Student: The target is carbapenem biosynthesis protein CpmH, from Enterobacterales.
Target sequence: MKIRLLIALGLLSPLGALAQLSEQDYRQRVQDFFDAEPPLCLGEKQWPVHSPKGDAPWNSGRLHALVDAGLAYATQEGAATVYRLSPIGEKNRRQYGDLCYGRMQVAAVEKIDRVNQELTVVYFTYRLAPLENWAHNRSLRFAFSELDNLVGGMGTTRYSATIRETLGGAAKLQDYPVPVELDY
Starting binder sequence: MDFTIEEAKSMMEFKRKQLKKEIERARRKSGNKDGFEINKNMLRLIKKIIILEEILIKLLKEQ

This is the structural model for those sequences.
Amino acid sequence: MKIRLLIALGLLSPLGALAQLSEQDYRQRVQDFFDAEPPLCLGEKQWPVHSPKGDAPWNSGRLHALVDAGLAYATQEGAATVYRLSPIGEKNRRQYGDLCYGRMQVAAVEKIDRVNQELTVVYFTYRLAPLENWAHNRSLRFAFSELDNLVGGMGTTRYSATIRETLGGAAKLQDYPVPVELDY
Amino acid sequence: MDFTIEEAKSMMEFKRKQLKKEIERARRKSGNKDGFEINKNMLRLIKKIIILEEILIKLLKEQ
């Protein structure tokens, strides 16, 4: 006499194994991304700069803004104006190899949009912290568009970050956060 | 701060290039769409371009 056992057991569904990330968890993932990035910098790495007399170099407006912000000074050396870093600018170059002004910090999470089980879009505003005092200089902001956008957008410009979540529990930004369209 | 004609042109060129980069980024995020939607970074750039155009027009009239 043969006994048959039904052995359709052993199926373990990992029941609720994935904890839903909270708003604070998503905020922290965005912040971790910014903390891992290099600081925000002007991209002015080559010093001194020689500006020959009679020439209007295409970047002279940037040099004048750097002088107005106290990061550089100009001297007349024969037929040329020579721009050199000030003590403040030199300290910054020694530390970073560039003129760096701050870091992005998440200020507020405004919306979380779960697109599907793998993708979530986080909408947030930011502040700059730390932020150099000279980053507020009007001439510098006028001449350096990325600086102007970042400083001028603190607390008001909404950004979005796309976070991919894996079954292993990893949740990472896919790309650098981007500014979002105007909300009509 | 006063601008020469060449300084105003150069600054305007830099801002136009940055605006093109913002537009390209927005188009890529749109996927298959043939357009883009304006954001605050674009608006800030456009405002500065307009200021530079007004400065340039004024300088050219003084010639």
Structures and binding effects alike are computed, the effects being judged from model-built interfaces rather than measured.

Student: Trial 1 makes two substitutions in the starting binder, Glu7Thr and Asn39Trp. Is the binder predicted to bind the target better with them?

Tutor: No, much worse, so the starting binder remains the parent. Glu7, in the binder's first helix, hydrogen-bonds to the target's Ser60. Asn39, in the loop between the helices, packs against the target's Pro179. With both changed, the model can't place either new side chain with confidence. Threonine is shorter than glutamate and may not reach Ser60, but the two substitutions can't be separated here.

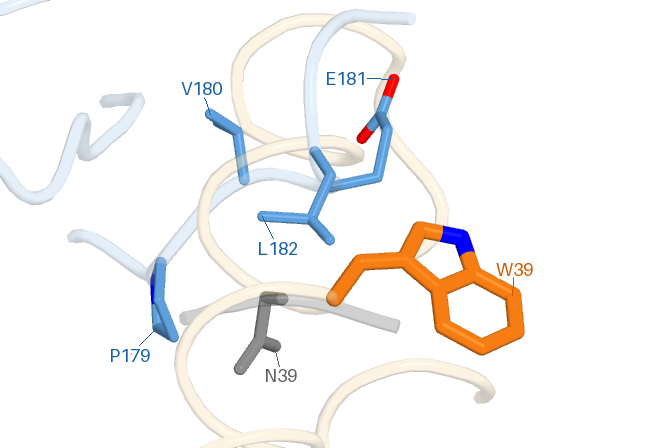
Asn39Trp laid onto the parent's pose, with the old side chain gray, the new one orange, and the target's Pro179, Val180, Glu181 and Leu182 blue. Throughout, dashed lines are the polar contacts of just the one model drawn; some don't hold up in repeat predictions, and the text doesn't count them.

Student: Trial 2 is a single substitution, Asn41Asp. Does it tend to improve or spoil binding to the target?

Tutor: It is predicted to spoil it, by a large margin, and the parent stays. Asn41 sits in the second helix, where it packs on the target's Asn149 and Pro179 and hydrogen-bonds to the target's Tyr159. Asp41 has no reliable placement in the model. Aspartate is close to asparagine in size and can also hydrogen-bond to a tyrosine, so the contacts don't explain so large a drop.

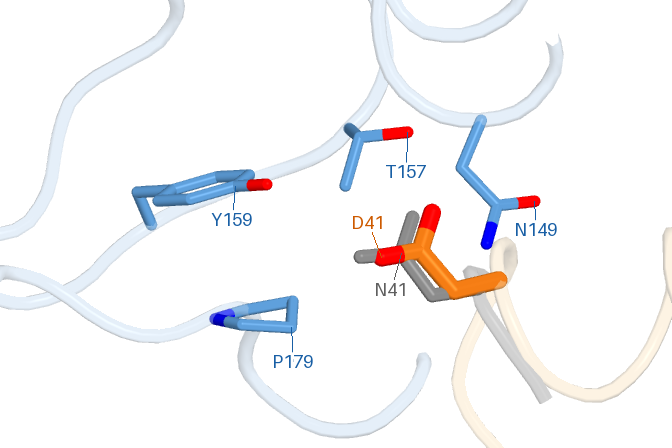
Asn41Asp beside the target's Asn149, Thr157, Tyr159 and Pro179.

Student: Trial 3 combines Glu6Leu, Ser10Tyr and Leu43Lys. Would they damage the interface between this binder and the target?

Tutor: Yes, binding likely suffers badly, and the parent is kept. Glu6, in the first helix, has no steady contact to lose. Ser10, one turn further on, packs on the target's Trp58 and hydrogen-bonds to its backbone. Leu43, in the second helix, packs on the target's Leu182. None of the three replacements is placed confidently. Lysine puts a charge where leucine met leucine, which may hurt, but the trial doesn't say which substitution matters most.

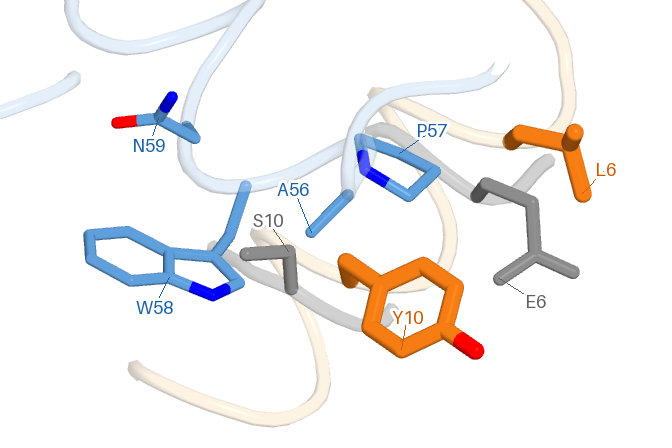
Ser10Tyr and Glu6Leu near the target's Ala56, Pro57, Trp58 and Asn59.

Student: Trial 4 is Glu6Arg, Glu7Asp and Asn39Asp together. How do they alter the interaction between the binder and the target?

Tutor: The interaction is predicted to be greatly diminished, so the parent is unchanged. The contacts at stake are Glu7's hydrogen bond to the target's Ser60 and Asn39's packing on the target's Pro179; Glu6 again has little to lose. The model commits to no position for the new side chains. Asp7 keeps the negative charge but is shorter, so reach may matter at that position, though the blame is shared among three changes.

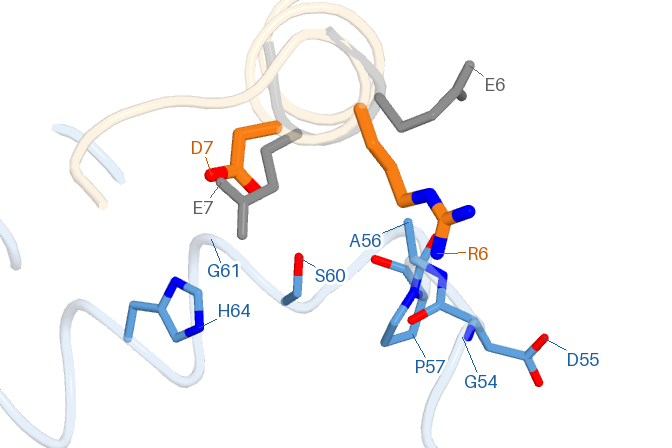
Glu7Asp and Glu6Arg laid onto the parent's pose, near the target's Gly54, Asp55, Ala56, Pro57, Ser60, Gly61 and His64.

Student: Trial 5 is Lys15Trp alone. Does it undermine what the parent already does well against the target?

Tutor: Yes, it is predicted to undermine it severely, and the parent stands. Lys15, in the middle of the first helix, hydrogen-bonds to the target's Ser145 and to the backbone of the target's Phe142. Trp15 gets no dependable position in the model. A likely reason is that tryptophan is bulky and mostly nonpolar, a poor stand-in for a slim, charged side chain making polar contacts.

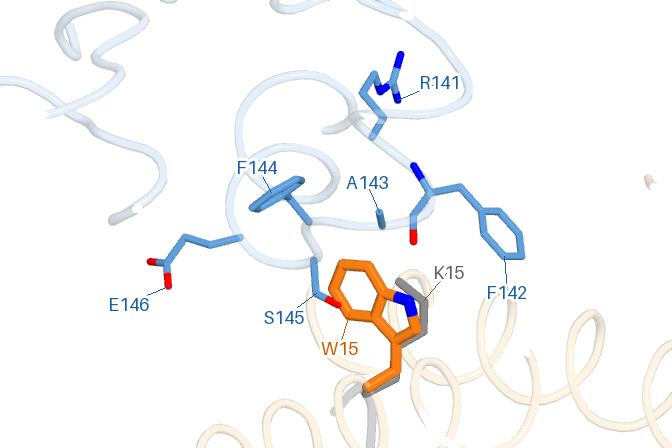
Lys15Trp laid onto the parent's pose, with the target's Arg141, Phe142, Ala143, Phe144, Ser145 and Glu146.

Student: Trial 6 tries a smaller side chain at the same place, Lys15Leu. If it were made, would binding to the target suffer?

Tutor: Yes, binding would be expected to suffer, though less drastically than with tryptophan. The parent stays. The same hydrogen bonds, to the target's Ser145 and to the backbone of Phe142, are at risk, and Leu15 isn't confidently placed. Leucine is not oversized, but it can't hydrogen-bond through its side chain, which suggests that lost polarity matters here as well as bulk.

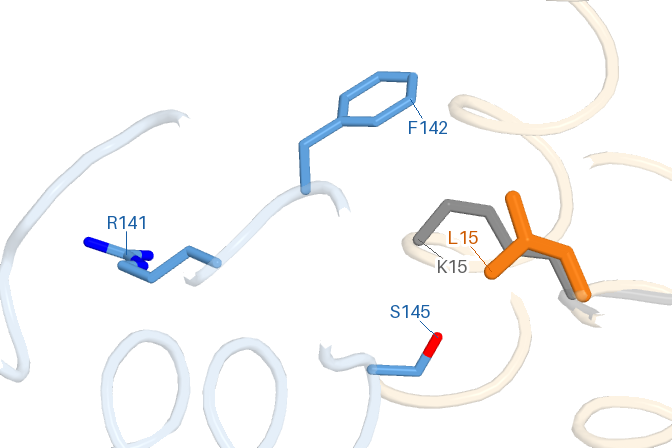
Lys15Leu beside the target's Arg141, Phe142 and Ser145.

Student: Trial 7 is Glu7Gln by itself. Is the binder predicted to bind the target better with it?

Tutor: No, worse, and the parent is kept. Glu7's hydrogen bond to the target's Ser60 gives way to a faint touch on the same serine. Glutamine matches glutamate in length and can still hydrogen-bond, so the loss of negative charge is the plain difference. Whether that charge is what matters, the contacts don't settle.

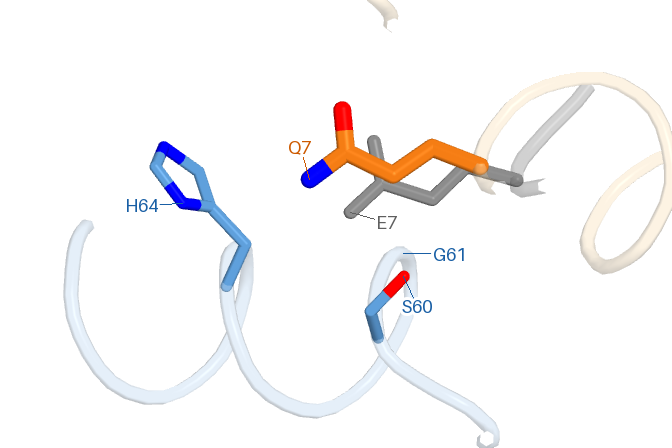
Glu7Gln near the target's Ser60, Gly61 and His64.

Student: Trial 8 brings together Glu7Phe, Lys40Arg and Arg44Ser. Do they tend to improve or spoil binding?

Tutor: They are predicted to spoil it, heavily, so the parent remains. Beyond Glu7's bond to the target's Ser60, two second-helix residues change. Lys40 hydrogen-bonds to the backbone of the target's Thr156 and packs on Thr157 and Leu182. Arg44 packs on the target's Asp148, Asn149 and Gly152, with hydrogen bonds to Asn149 and to the backbone of Asn149 and Gly152. No replacement settles into a trusted position. Serine is probably too short to cover for Arg44, but the shares of the loss can't be divided.

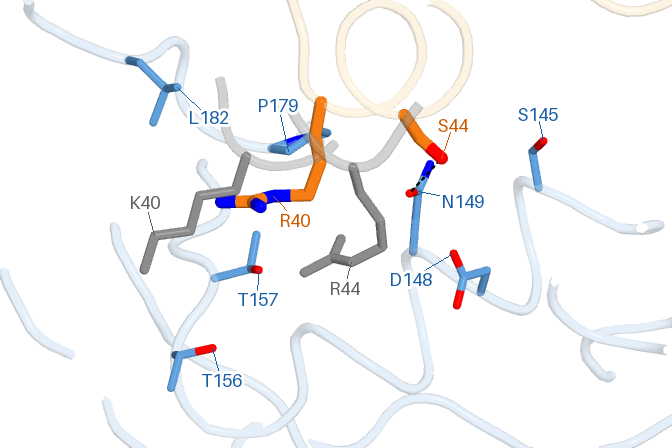
Arg44Ser and Lys40Arg near the target's Ser145, Asp148, Asn149, Thr156, Thr157, Pro179 and Leu182.

Student: Trial 9 is Lys15Phe, Asn39Val and Lys40His. Would they damage the interface?

Tutor: Yes, binding likely suffers a great deal, and the parent holds its place. The threatened contacts are Lys15's hydrogen bonds around the target's Phe142 and Ser145, Asn39's packing on the target's Pro179, and Lys40's contacts with the target's Thr156, Thr157 and Leu182. The model is unsure of all three new side chains. Phe15, like the leucine and tryptophan tried there, has no charge to offer, which may be part of the problem.

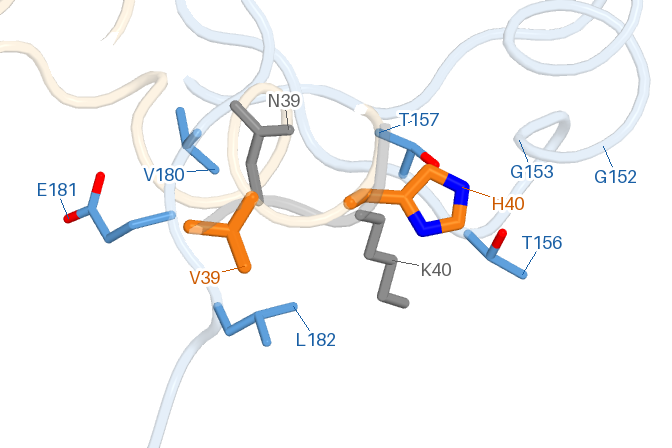
Lys40His and Asn39Val laid onto the parent's pose, with the target's Gly152, Gly153, Thr156, Thr157, Val180, Glu181 and Leu182.

Student: Trial 10 pairs Asn39Ile with Lys48Met. How do they alter the interaction?

Tutor: It is predicted to be greatly diminished, and the parent is unchanged. Lys48, in the second helix, packs on the target's Phe142 and forms a salt bridge with the target's Asp148. Asn39 is the loop residue against Pro179. Neither new side chain is modelled with confidence. Methionine could still pack on Phe142, but it has no charge for Asp148, a plausible cost that this pairing doesn't isolate.

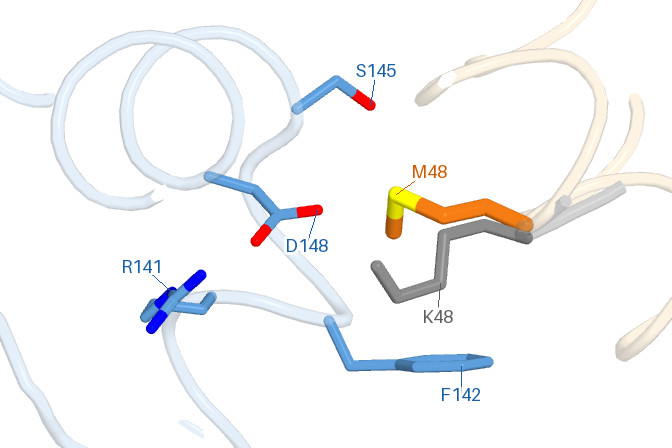
Lys48Met laid onto the parent's pose, with the target's Arg141, Phe142, Ser145 and Asp148.

Student: Trial 11 is Glu37Arg alone. Does it undermine what the parent already does well?

Tutor: No, it is predicted to build on it, and the design with Arg37 becomes the parent. Position 37 is in the loop, where Glu37 packs on the target's Glu181, negative beside negative. Arg37 instead forms a salt bridge with Glu181, packs on Tyr184, and hydrogen-bonds to the backbone of the target's Leu182 and Tyr184. Binder Ile38 also gains a backbone hydrogen bond to Tyr184, while Leu43 loses its packing on Leu182. Swapping a like charge for an opposite one is the likely reason for the gain.

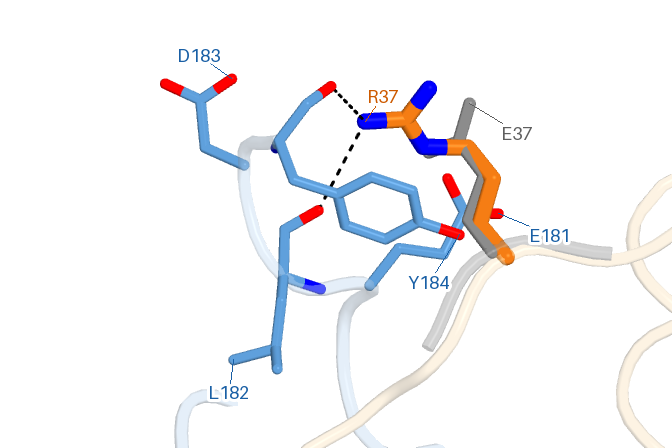
Glu37Arg with the target's Glu181, Leu182, Asp183 and Tyr184.

Student: Trial 12 adds Glu7Gln, Phe14Gly and Ile38Leu to that parent. Would binding suffer?

Tutor: No, binding would be expected to improve, and all three substitutions are carried forward. Gln7 loses the hydrogen bond to the target's Ser60 but now packs on Ser60, Gly61 and His64. Phe14, in the first helix, gives up its packing on the target's Trp58, and Gly14 makes no steady contact. Leu38 keeps the loop's backbone hydrogen bonds to Leu182 and Tyr184. Nearby, Ser10 gains hydrogen bonds to the backbone of Ser60 and Gly61. Removing the bulky Phe14 may let the first helix sit differently, but no single substitution can take the credit.

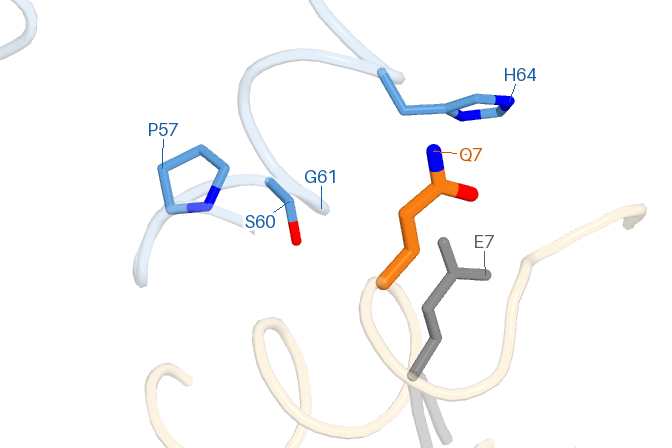
Glu7Gln with the target's Pro57, Ser60, Gly61 and His64.

Student: Trial 13 adds Met1Glu and Lys40Leu. Is the binder predicted to bind better with them?

Tutor: Yes, better, and both join the parent. Met1, at the start of the chain, packs on the target's Phe142; Glu1 turns to the target's Arg138 and forms a salt bridge. Leu40 loses lysine's hydrogen bond to the backbone of Thr156 but keeps its packing on the target's Thr157 and Leu182. Lys15 gains a salt bridge with the target's Asp148, while Arg37 loses its own with Glu181. Glu1's opposite charge to Arg138 probably helps, though the pair was not split.

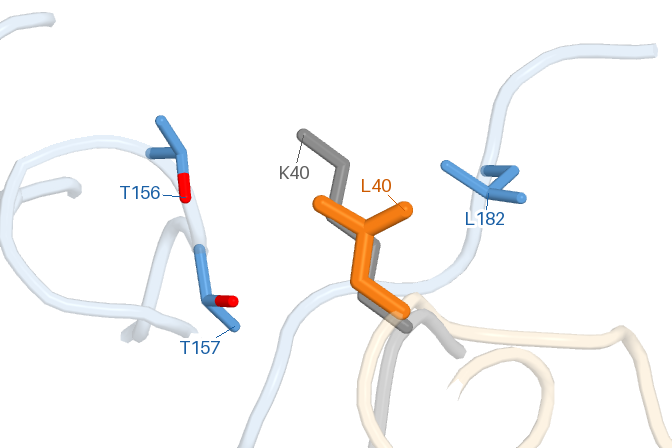
Lys40Leu with the target's Thr156, Thr157 and Leu182.

Student: Trial 14 returns to Asn41Asp, now on the new parent. Does it tend to improve or spoil binding?

Tutor: It seems to do neither: predicted binding is about the same, so the parent keeps Asn41. This time Asp41 holds every contact of Asn41, packing on the target's Asn149 and Pro179 and hydrogen-bonding to Tyr159. Some contacts elsewhere fade, including Arg25's packing on Val178 and Pro179. Since the same substitution looked very costly in the starting binder, its effect appears to depend on the surrounding design.

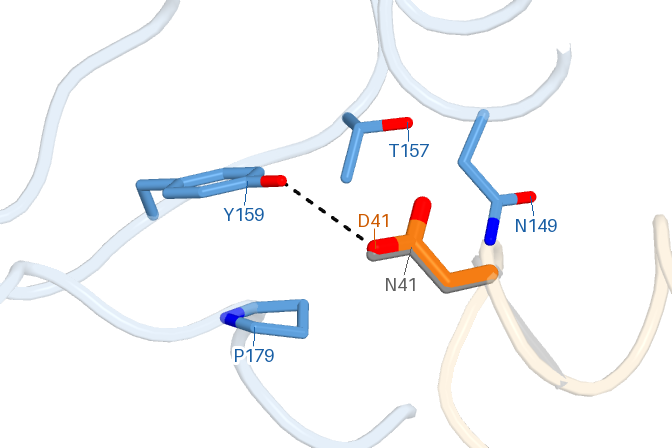
Asn41Asp in the newer parent, with the target's Asn149, Thr157, Tyr159 and Pro179.

Student: Trial 15 is Asp2Asn with Gln18Glu. Would they damage the interface?

Tutor: Yes, binding likely suffers badly, and the parent stays. Asp2, near the chain start, only grazes the target's His64, and Asn2 loses even that. Gln18, late in the first helix, packs on the target's Ser145, and Glu18 hydrogen-bonds to it, which looks like no loss. The visible damage is next door: Glu1 loses its salt bridge with the target's Arg138, and Phe3 its packing on His64. That may explain some of the drop, but not which substitution causes it.

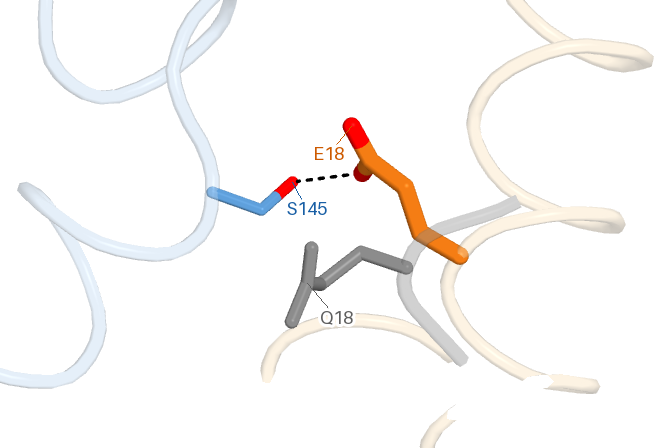
Gln18Glu beside the target's Ser145.

Student: Trial 16 combines Asn41Asp with Leu52Ser. How do they alter the interaction?

Tutor: It is predicted to be greatly diminished, and the parent is retained. Leu52, near the end of the second helix, packs on the target's Phe142. Neither Asp41 nor Ser52 is placed reliably. Asn41Asp alone was about neutral in this same parent, so suspicion falls on Leu52Ser, or on the combination. Serine is small and polar, a weak partner for a phenylalanine.

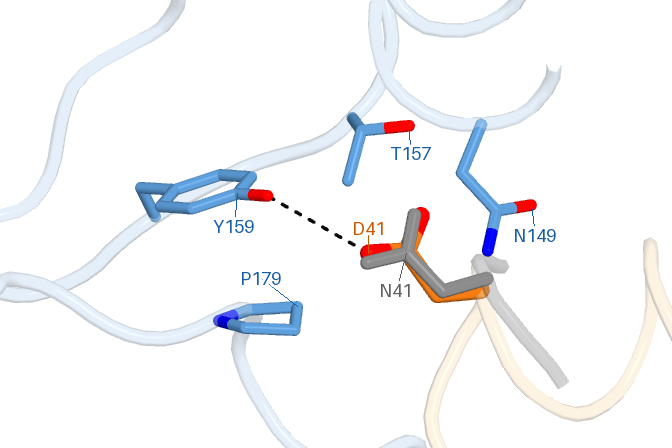
Asn41Asp, from the pair with Leu52Ser, with the target's Asn149, Thr157, Tyr159 and Pro179.

Student: Which design is best overall?

Tutor: The one from trial 13, carrying Met1Glu, Glu7Gln, Phe14Gly, Glu37Arg, Ile38Leu and Lys40Leu. It is predicted to bind far better than the starting binder.
Best design sequence: EDFTIEQAKSMMEGKRKQLKKEIERARRKSGNKDGFRLNLNMLRLIKKIIILEEILIKLLKEQ

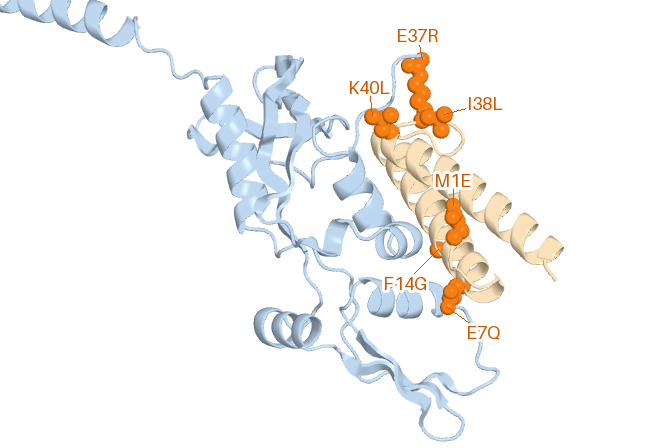
The whole complex of the best design, target pale blue and binder pale orange, with the side chains that differ from the start as orange spheres.

Student: What does this target want from a binder?

Tutor: The predictions favor a positive, hydrogen-bonding side chain at position 15, facing the target's Phe142, Ser145 and Asp148; tryptophan and leucine each lost there alone, and phenylalanine lost in company. They favor arginine over glutamate at 37, beside the target's Glu181. An acid at position 1, near Arg138, looks useful, but it was only tested alongside Lys40Leu.

The second helix seems to want a greasy residue at 52 against Phe142, and probably the long, positive Arg44 and Lys48 near Asp148, though neither was changed alone. Position 41 suits asparagine, with aspartate tolerated only in the later design. Asn39 is best left alone, since all four replacements lost, always in company. Position 7 depends on context: glutamine lost by itself but belongs to the best design.

What to avoid, on these predictions, is trading away charge at 15, placing a negative charge at 37 beside Glu181, or putting a small polar residue at 52.